Student: The target is 50S ribosomal protein L6 from the Parcubacteria group: MSRLAKKPIIIPERVTATIRGNSITVQGPLGTLTRSFSPMVKVEQEKDAISVSPRGNAPAANMHAGTTVAHVQNMIRGSQKAFTKRLIIEGIGFKADVKDREMTLSLGFSHPVKLAVPENVLVTAEKSVITVHSSDIEAVGAFAARVRALKKPEPYKGKGIRYENEVVRRKQGKKTT

The starting minibinder is: GYNPERAARREPENREMIRVSKRRAAELRRQLKQASDAGDRERTEEVLQELHAVVMKKNRAARELRQILAARAGGLQ

Folding the sequences together gives this model.
């Protein structure tokens, strides 16, 4: 007897879920998301609720059931309102621009860096703030991490790209005079 | 699979969706800049959610159009 079978996931009225084999599709006002889930997990829909339970008692089945619950909840959430991560670009002459799903960054290298923006991600750049938007929470995290990795904040002056709420550890340079 | 009747219907629909969505997105980007310059965080978030939805519609239509055109070209070979 699983606690997951006693706590179904409620589907909001503006959201539609469809289960086909080991795949679930969630459709809402802002987007449609599709994800496969482990064959060790049973996912069933009953009217306005989704039930997720392990097939059997193996620890792996319980783990996959918990992961699937989290994924379905995030899919429902993201289909109604996009997830957001904000990045701060710091440094004289550092800037970012986005056009036609291509992000161009000036980061002090000999030439600009260009990144393709995935189809399921919206990126905007206003002043020093880069905003990453998606109905897919994993896509937001992955793209934001990729952008930050282009120029991680350096420890002396904090130049680079950081998450909005990131604390940058500083090293004190050698003092002059 | 490729369906010629569906493709003939969907191609102009996708082209129109792309055109309308591009125009709407340009308007929303102007509103985004205005809200950001004014420091209006609530409006900025509101515009970003709308812009996201419009861009996703455009990207989906563009993907479907590419699939239709690719299938048509493959059928000519």
């Amino acid at each position: 007897m699983s606690r997951l079978a006693k706590k179904p996931i409620i589907i909001p009225e503006r959201v539609t879920a469809t289960i086909r084999g080991n795949s679930i599709t969630v459709q809402g006002p802002l987007g449609t998301l599709t994800r496969s889930f482990s064959p060790m997990v049973k996912v069933e829909q009953e009217k306005d609720a989704i039930s997720v339970s392990p097939r059997g008692n193996a620890p792996a089945a319980n783990m996959h059931a918990g992961t699937t619950v989290a994924h379905v909840q995030n899919m429902i959430r993201g289909s109604q309102k996009a997830f957001t991560k904000r990045l701060i670009i710091e440094g004289i002459g550092f800037k970012a621009d986005v056009k036609d799903r291509e992000m161009t960054l000036s980061l002090g290298f000999s030439h600009p860096v260009k990144l393709a923006v995935p189809e399921n991600v919206l990126v905007t750049a206003e002043k020093s703030v880069i905003t990453v938007h998606s109905s897919d929470i994993e896509a937001v995290g992955a793209f934001a991490a990729r952008v930050r990795a282009l120029k991680k904040p350096e420890p002396y002056k904090g130049k680079g790209i950081r998450y909005e709420n990131e604390v940058v550890r500083r090293k004190q340079g050698k003092k002059t005079t | 699979g490729y369906n010629p009747e569906r493709a003939a219907r969907r191609e102009p629909e996708n082209r129109e969706m792309i055109r309308v969505s591009k125009r709407r997105a340009a308007e929303l980007r102007r509103q985004l800049k205005q809200a950001s310059d004014a420091g209006d965080r609530e409006r900025t978030e509101e515009v970003l959610q709308e812009l996201h939805a419009v861009v996703m519609k455009k990207n989906r239509a563009a993907r479907e159009l590419r699939q239709i055109l690719a299938a048509r070209a493959g059928g000519l070979q």

Tutor: Every structure and binding outcome here is a computed prediction, not a measurement.

Student: Weaker or stronger: the binder with asparagine 3 to serine?

Tutor: Neither, by prediction. This loop position makes no lasting target contact with either side chain. The starting design remains our baseline.

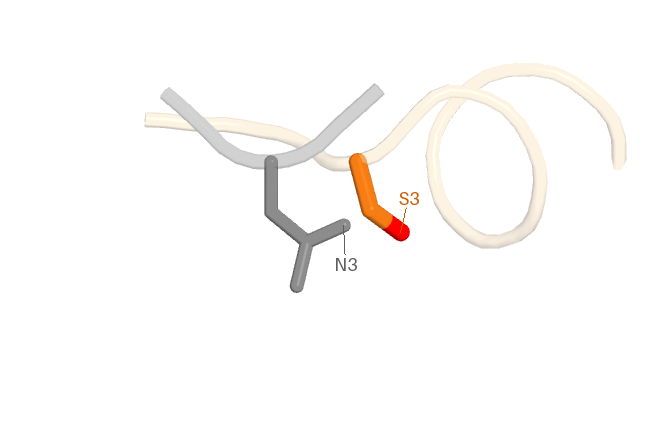
Asparagine 3 to serine, old side chain gray and new orange; target residues, blue in the close-ups, are too distant to appear here. Dashes in these pictures mark polar contacts in a single prediction; a bond that most other predictions lack is treated as absent in the text.

Student: Would you expect leucine 51 to phenylalanine to destabilise the complex?

Tutor: Yes, likely by a lot. In the binder's second helix, Leu51 rests against target Leu122. Phenylalanine also reaches target Val121, but the binder shifts and loses contacts with target Thr124 and Lys81. The ring may be too bulky.

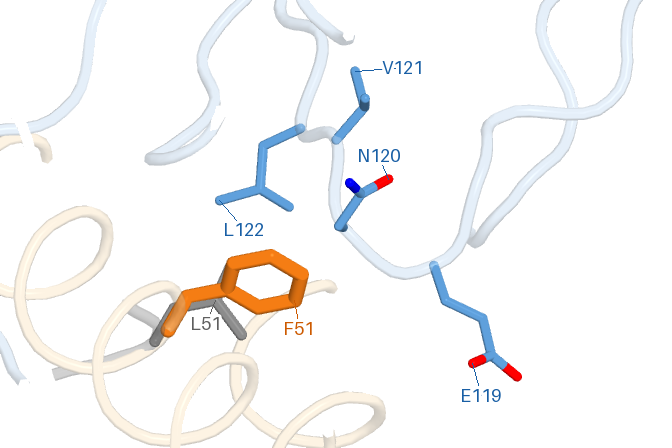
Leucine 51 to phenylalanine near target Val121 and Leu122, with the old binder overlaid on the new pose.

Student: Does affinity rise or fall with leucine 32 to valine plus asparagine 59 to lysine?

Tutor: Predicted affinity falls sharply. In the first helix, the shorter Val32 trades target Thr124 for Glu126. Lys59 keeps the hydrogen bond to target Glu119's backbone, but binder Met56 loses touch with Glu119 and Val121. Either edit could be responsible.

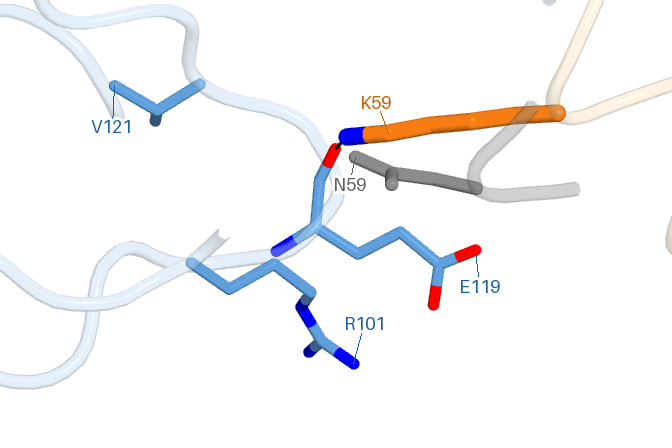
Asparagine 59 to lysine near target Arg101, Glu119 and Val121.

Student: Is binding worse or better with serine 36 to valine?

Tutor: About unchanged in the prediction. Valine keeps serine's contact with target Glu126 and adds Lys127, without evident benefit. The baseline stays.

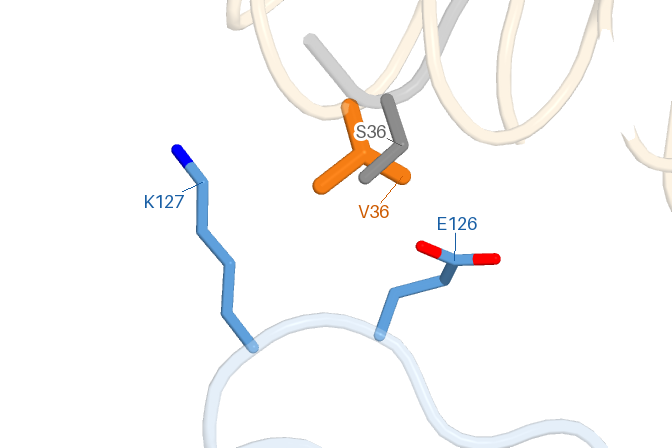
Serine 36 to valine beside target Glu126 and Lys127.

Student: Does glutamate 45 to valine bring about stronger binding?

Tutor: No, predicted binding weakens. Glu45 only grazes target Arg86, and valine has no stable contact. Losing a negative charge near that arginine may be the cost.

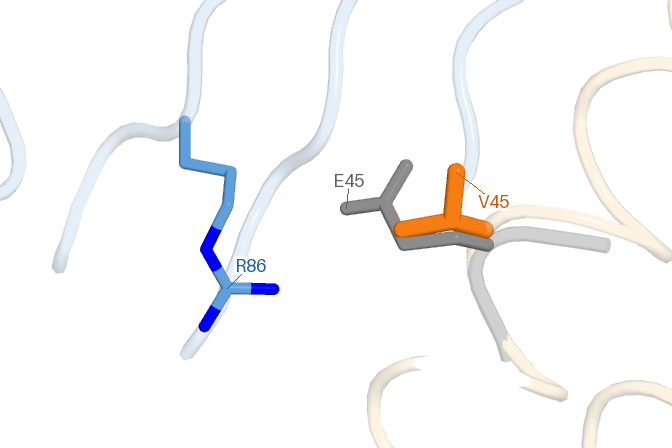
Glutamate 45 to valine near target Arg86.

Student: Weaker or stronger with leucine 48 to tyrosine and leucine 51 to alanine?

Tutor: Much weaker, as modelled, and no reliable pose emerges. Leu48 lay against target Thr124 and His133, and Leu51 against Leu122. Enlarging one while shrinking the other may spoil the fit to these strands.

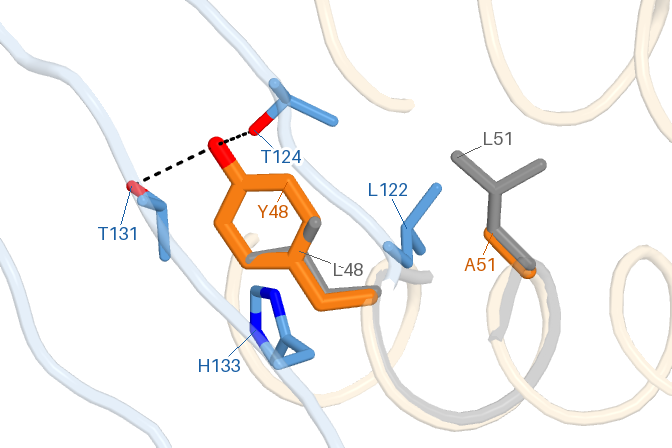
Leucine 48 to tyrosine and leucine 51 to alanine, with target Leu122, Thr124 and His133.

Student: Would histidine 52 to aspartate destabilise the complex?

Tutor: Yes, the prediction is far worse, with the binder's placement uncertain. His52 nestles against target Ala82, His133 and Ser134. Aspartate probably fills less of that space and puts a charge where water is scarce.

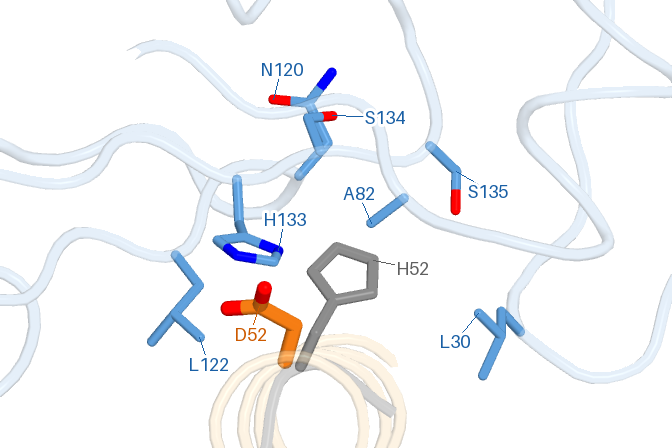
Histidine 52 to aspartate, overlaid on the earlier pose, near target Ala82, His133 and Ser134.

Student: Is affinity lost or gained with leucine 48 to phenylalanine and arginine 66 to glutamine?

Tutor: Much is lost, by prediction. Phe48 keeps leucine's contacts and adds target Thr131. Gln66 escapes the like charge of target Arg101 but gives up a salt bridge to Glu119. The ring, the lost bridge or both could matter.

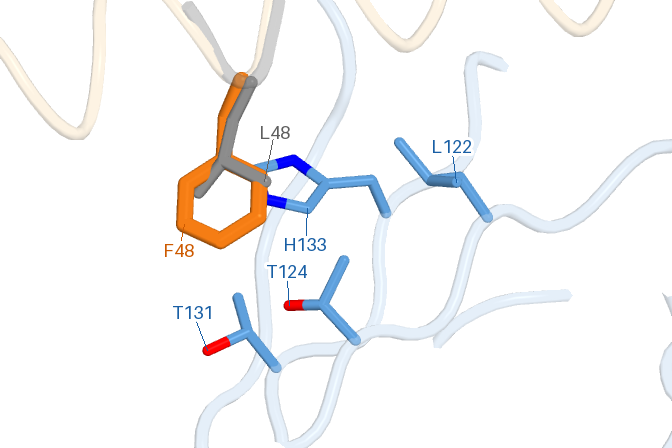
Leucine 48 to phenylalanine near target Thr124, Thr131 and His133.

Student: Worse or better with methionine 56 to leucine and arginine 63 to asparagine?

Tutor: Predicted binding is far worse, with no dependable pose. Met56 lay along target Glu119, Asn120 and Val121, while Arg63 formed a salt bridge with Glu119. Both replacements have less reach, and asparagine lacks the charge, so two holds on this loop may fail together.

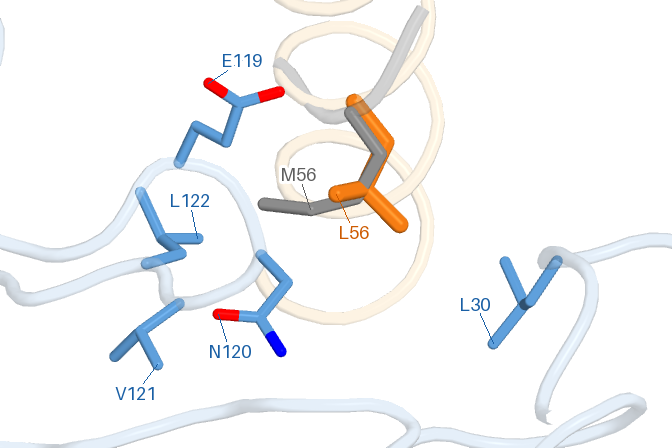
Methionine 56 to leucine beside target Glu119, Asn120 and Val121.

Student: Does leucine 51 to arginine strengthen binding?

Tutor: No, computed binding weakens greatly and the pose becomes uncertain. A long, charged side chain is presumably a poor partner for the hydrophobic target Leu122 that leucine covered.

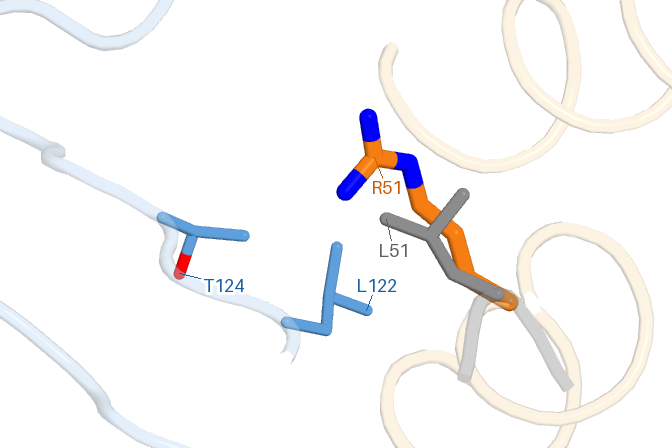
Leucine 51 to arginine near target Leu122 and Thr124.

Student: Weaker or stronger with serine 36 to tyrosine and glutamate 45 to tyrosine?

Tutor: Far weaker in the model, which finds no convincing placement. Ser36 touched target Glu126, and Glu45 lay near Arg86. Two large rings may crowd the interface, and the potentially useful negative charge disappears again.

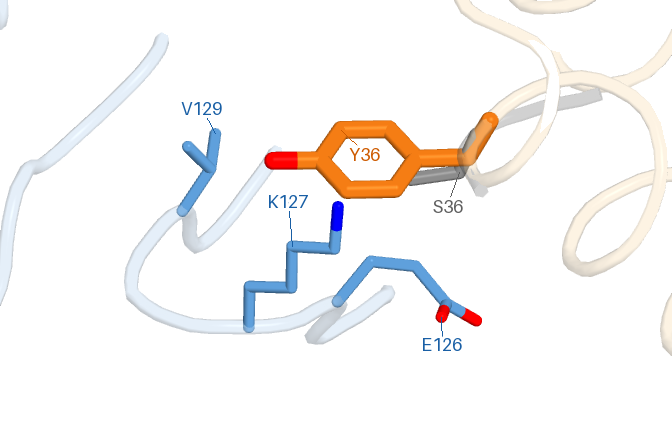
Serine 36 to tyrosine, overlaid on the earlier pose, near target Glu126 and Lys127.

Student: Would you expect leucine 48 to glutamine with lysine 58 to arginine to destabilise the complex?

Tutor: No, it is likely stabilised. Gln48 still lies against target His133 and now hydrogen bonds to Thr124, which leucine merely touched. Binder Leu32 also gains target Glu126. Position 58 has no persistent contact either way, so glutamine is the likelier cause, though it is not tested alone. Both edits enter the new baseline.

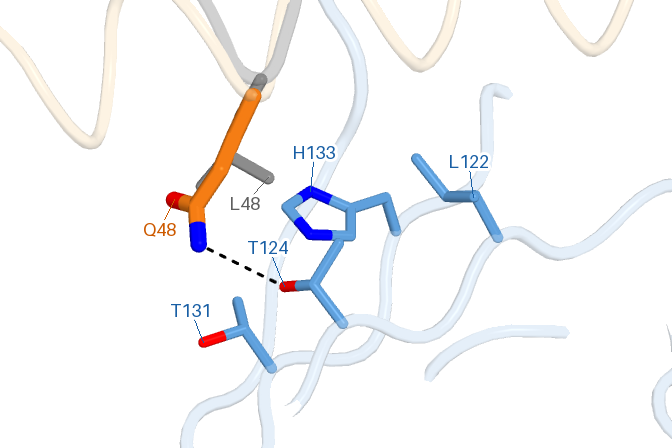
Leucine 48 to glutamine near target Thr124 and His133.

Student: Does affinity rise or fall with methionine 56 to tyrosine and asparagine 59 to glutamate?

Tutor: It is predicted to fall. Tyr56 leaves target Glu119 and Asn120 for Pro29, Leu30 and Gly31. Glu59 swaps the hydrogen bond to Glu119's backbone for a salt bridge with target Arg101, and binder Val55 loses target Leu122. The new contacts apparently do not repay the old.

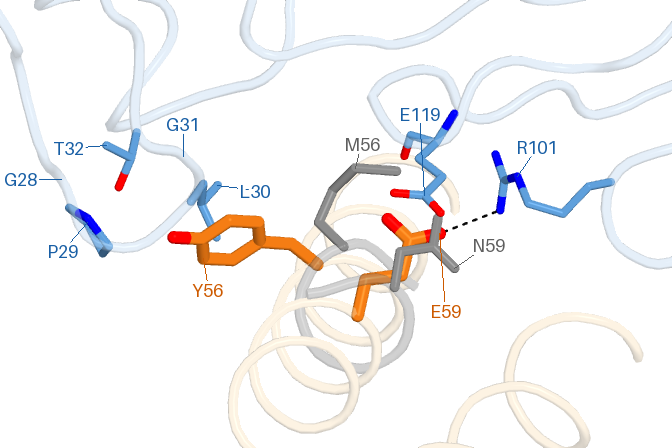
Methionine 56 to tyrosine and asparagine 59 to glutamate, with target Leu30, Arg101 and Glu119.

Student: Is binding worse or better with histidine 52 to phenylalanine?

Tutor: Better, by prediction. Phenylalanine retains target Ala82, His133 and Ser134 and adds Leu30, Leu122 and Ser135. A slightly larger, nonpolar ring seems to fill this partly hydrophobic pocket more completely. Phe52 joins the baseline.

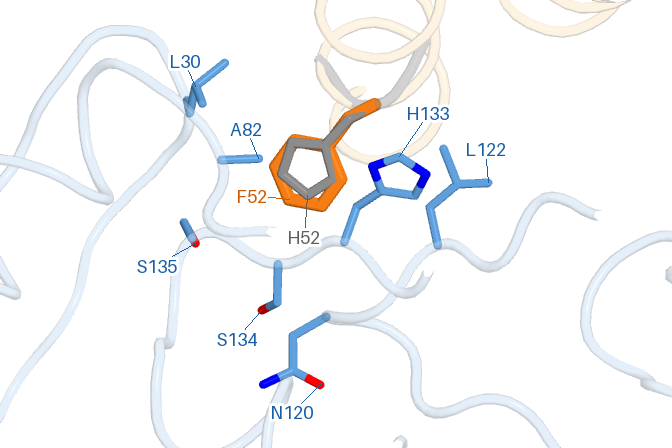
Histidine 52 to phenylalanine among target Leu30, Ala82, Leu122 and His133.

Student: Does methionine 56 to lysine give stronger binding?

Tutor: No, modelled binding weakens. Lysine gives up target Glu119 and Asn120, only brushing Leu30 and Ser135, and binder Val55 again loses target Leu122. Despite its similar length, lysine may favor water over methionine's resting place.

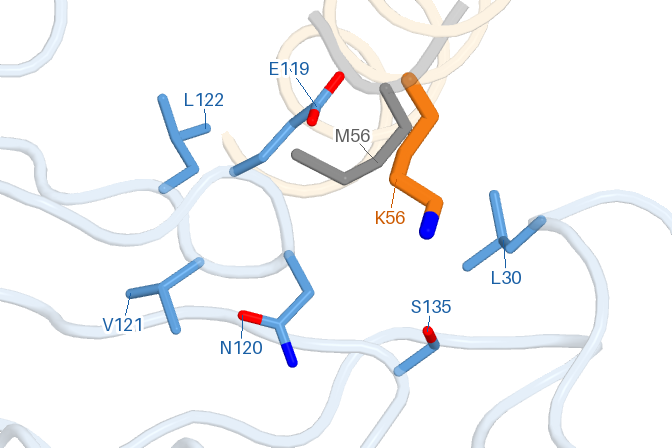
Methionine 56 to lysine near target Leu30, Glu119, Asn120 and Ser135.

Student: Weaker or stronger with leucine 32 to threonine and methionine 56 to threonine?

Tutor: Predicted to be weaker. Thr32 keeps target Glu126 but loses Thr124, while Thr56 drops Glu119 and Asn120 and scarcely meets Leu30. Both may simply be too short.

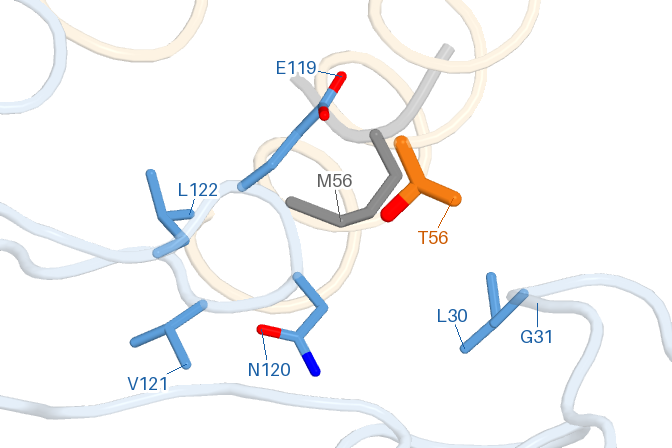
Methionine 56 to threonine near target Leu30, Glu119 and Asn120.

Student: Would serine 36 to alanine with glutamine 48 to glutamate destabilise the complex?

Tutor: No, stability likely stays about the same. Ala36 still touches target Glu126, but the backbone hydrogen bond to Lys127 goes. Glu48 keeps target His133 and trades the Thr124 hydrogen bond for a salt bridge with Arg86, which binder Glu45 now also engages. Gains and losses may cancel, and neither edit is kept.

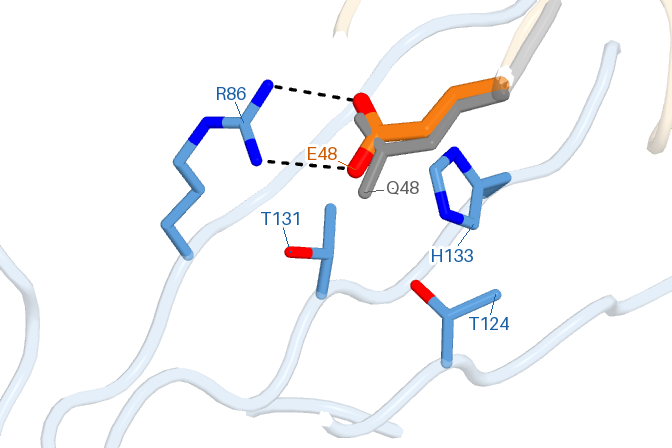
Glutamine 48 to glutamate near target Arg86, Thr124 and His133.

Student: Is affinity lost or gained with leucine 51 to threonine and phenylalanine 52 to tryptophan?

Tutor: A large loss is predicted. Thr51 still touches target Leu122. Trp52 keeps phenylalanine's contacts, adds target Asn120 and Val121, and hydrogen bonds to Leu30's backbone, while binder Met56 loses Asn120. The contacts hardly explain so large a drop; threonine may cover Leu122 poorly, or tryptophan may overfill the pocket.

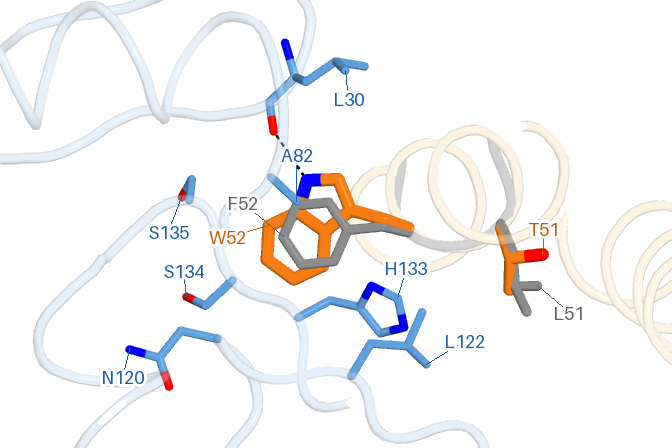
Leucine 51 to threonine and phenylalanine 52 to tryptophan, with target Leu30, Asn120 and Leu122.

Student: Which design is best overall?

Tutor: The baseline carrying leucine 48 to glutamine, lysine 58 to arginine and histidine 52 to phenylalanine. It is predicted to bind far better than the start, with a confidently modelled interface: GYNPERAARREPENREMIRVSKRRAAELRRQLKQASDAGDRERTEEVQQELFAVVMKRNRAARELRQILAARAGGLQ

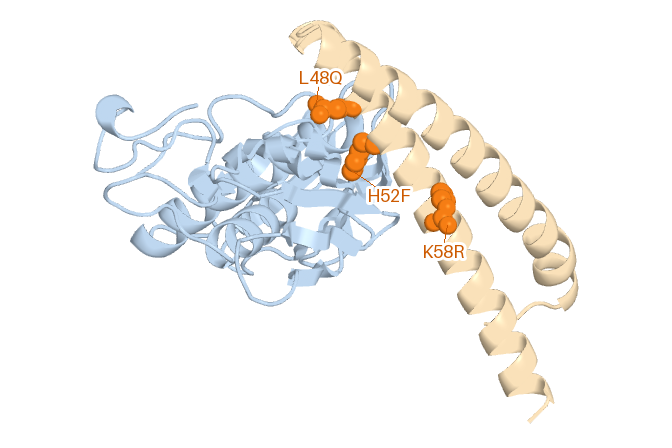
The final complex, target pale blue and binder pale orange, with side chains that differ from the start as orange spheres.

Student: So what does this target want from a binder?

Tutor: The predictions favor a closely fitted hydrophobic centre on the second helix: Phe52 in the pocket around target Leu30, Ala82, Leu122 and His133, with Leu51 and Val55 against Leu122. Beside it, they favor methionine at 56 along target Glu119 and Asn120, and a mid-sized polar residue at 48, either glutamine bonding to Thr124 or perhaps glutamate pairing with Arg86.

Around that centre, the best design keeps binder Asn59, Arg63 and Arg66 at target Glu119, binder Gln49 bonded to target Ala82's backbone, and binder Leu32 on target Thr124 and Glu126. Binder position 36 tolerates small side chains.

The predictions argue against phenylalanine or arginine at 51, aspartate at 52, lysine at 56 and valine in place of Glu45. Rings at 48, tryptophan at 52, shorter residues at 32 and loss of the salt bridges to target Glu119 also look unfavorable, though these appear only in paired edits.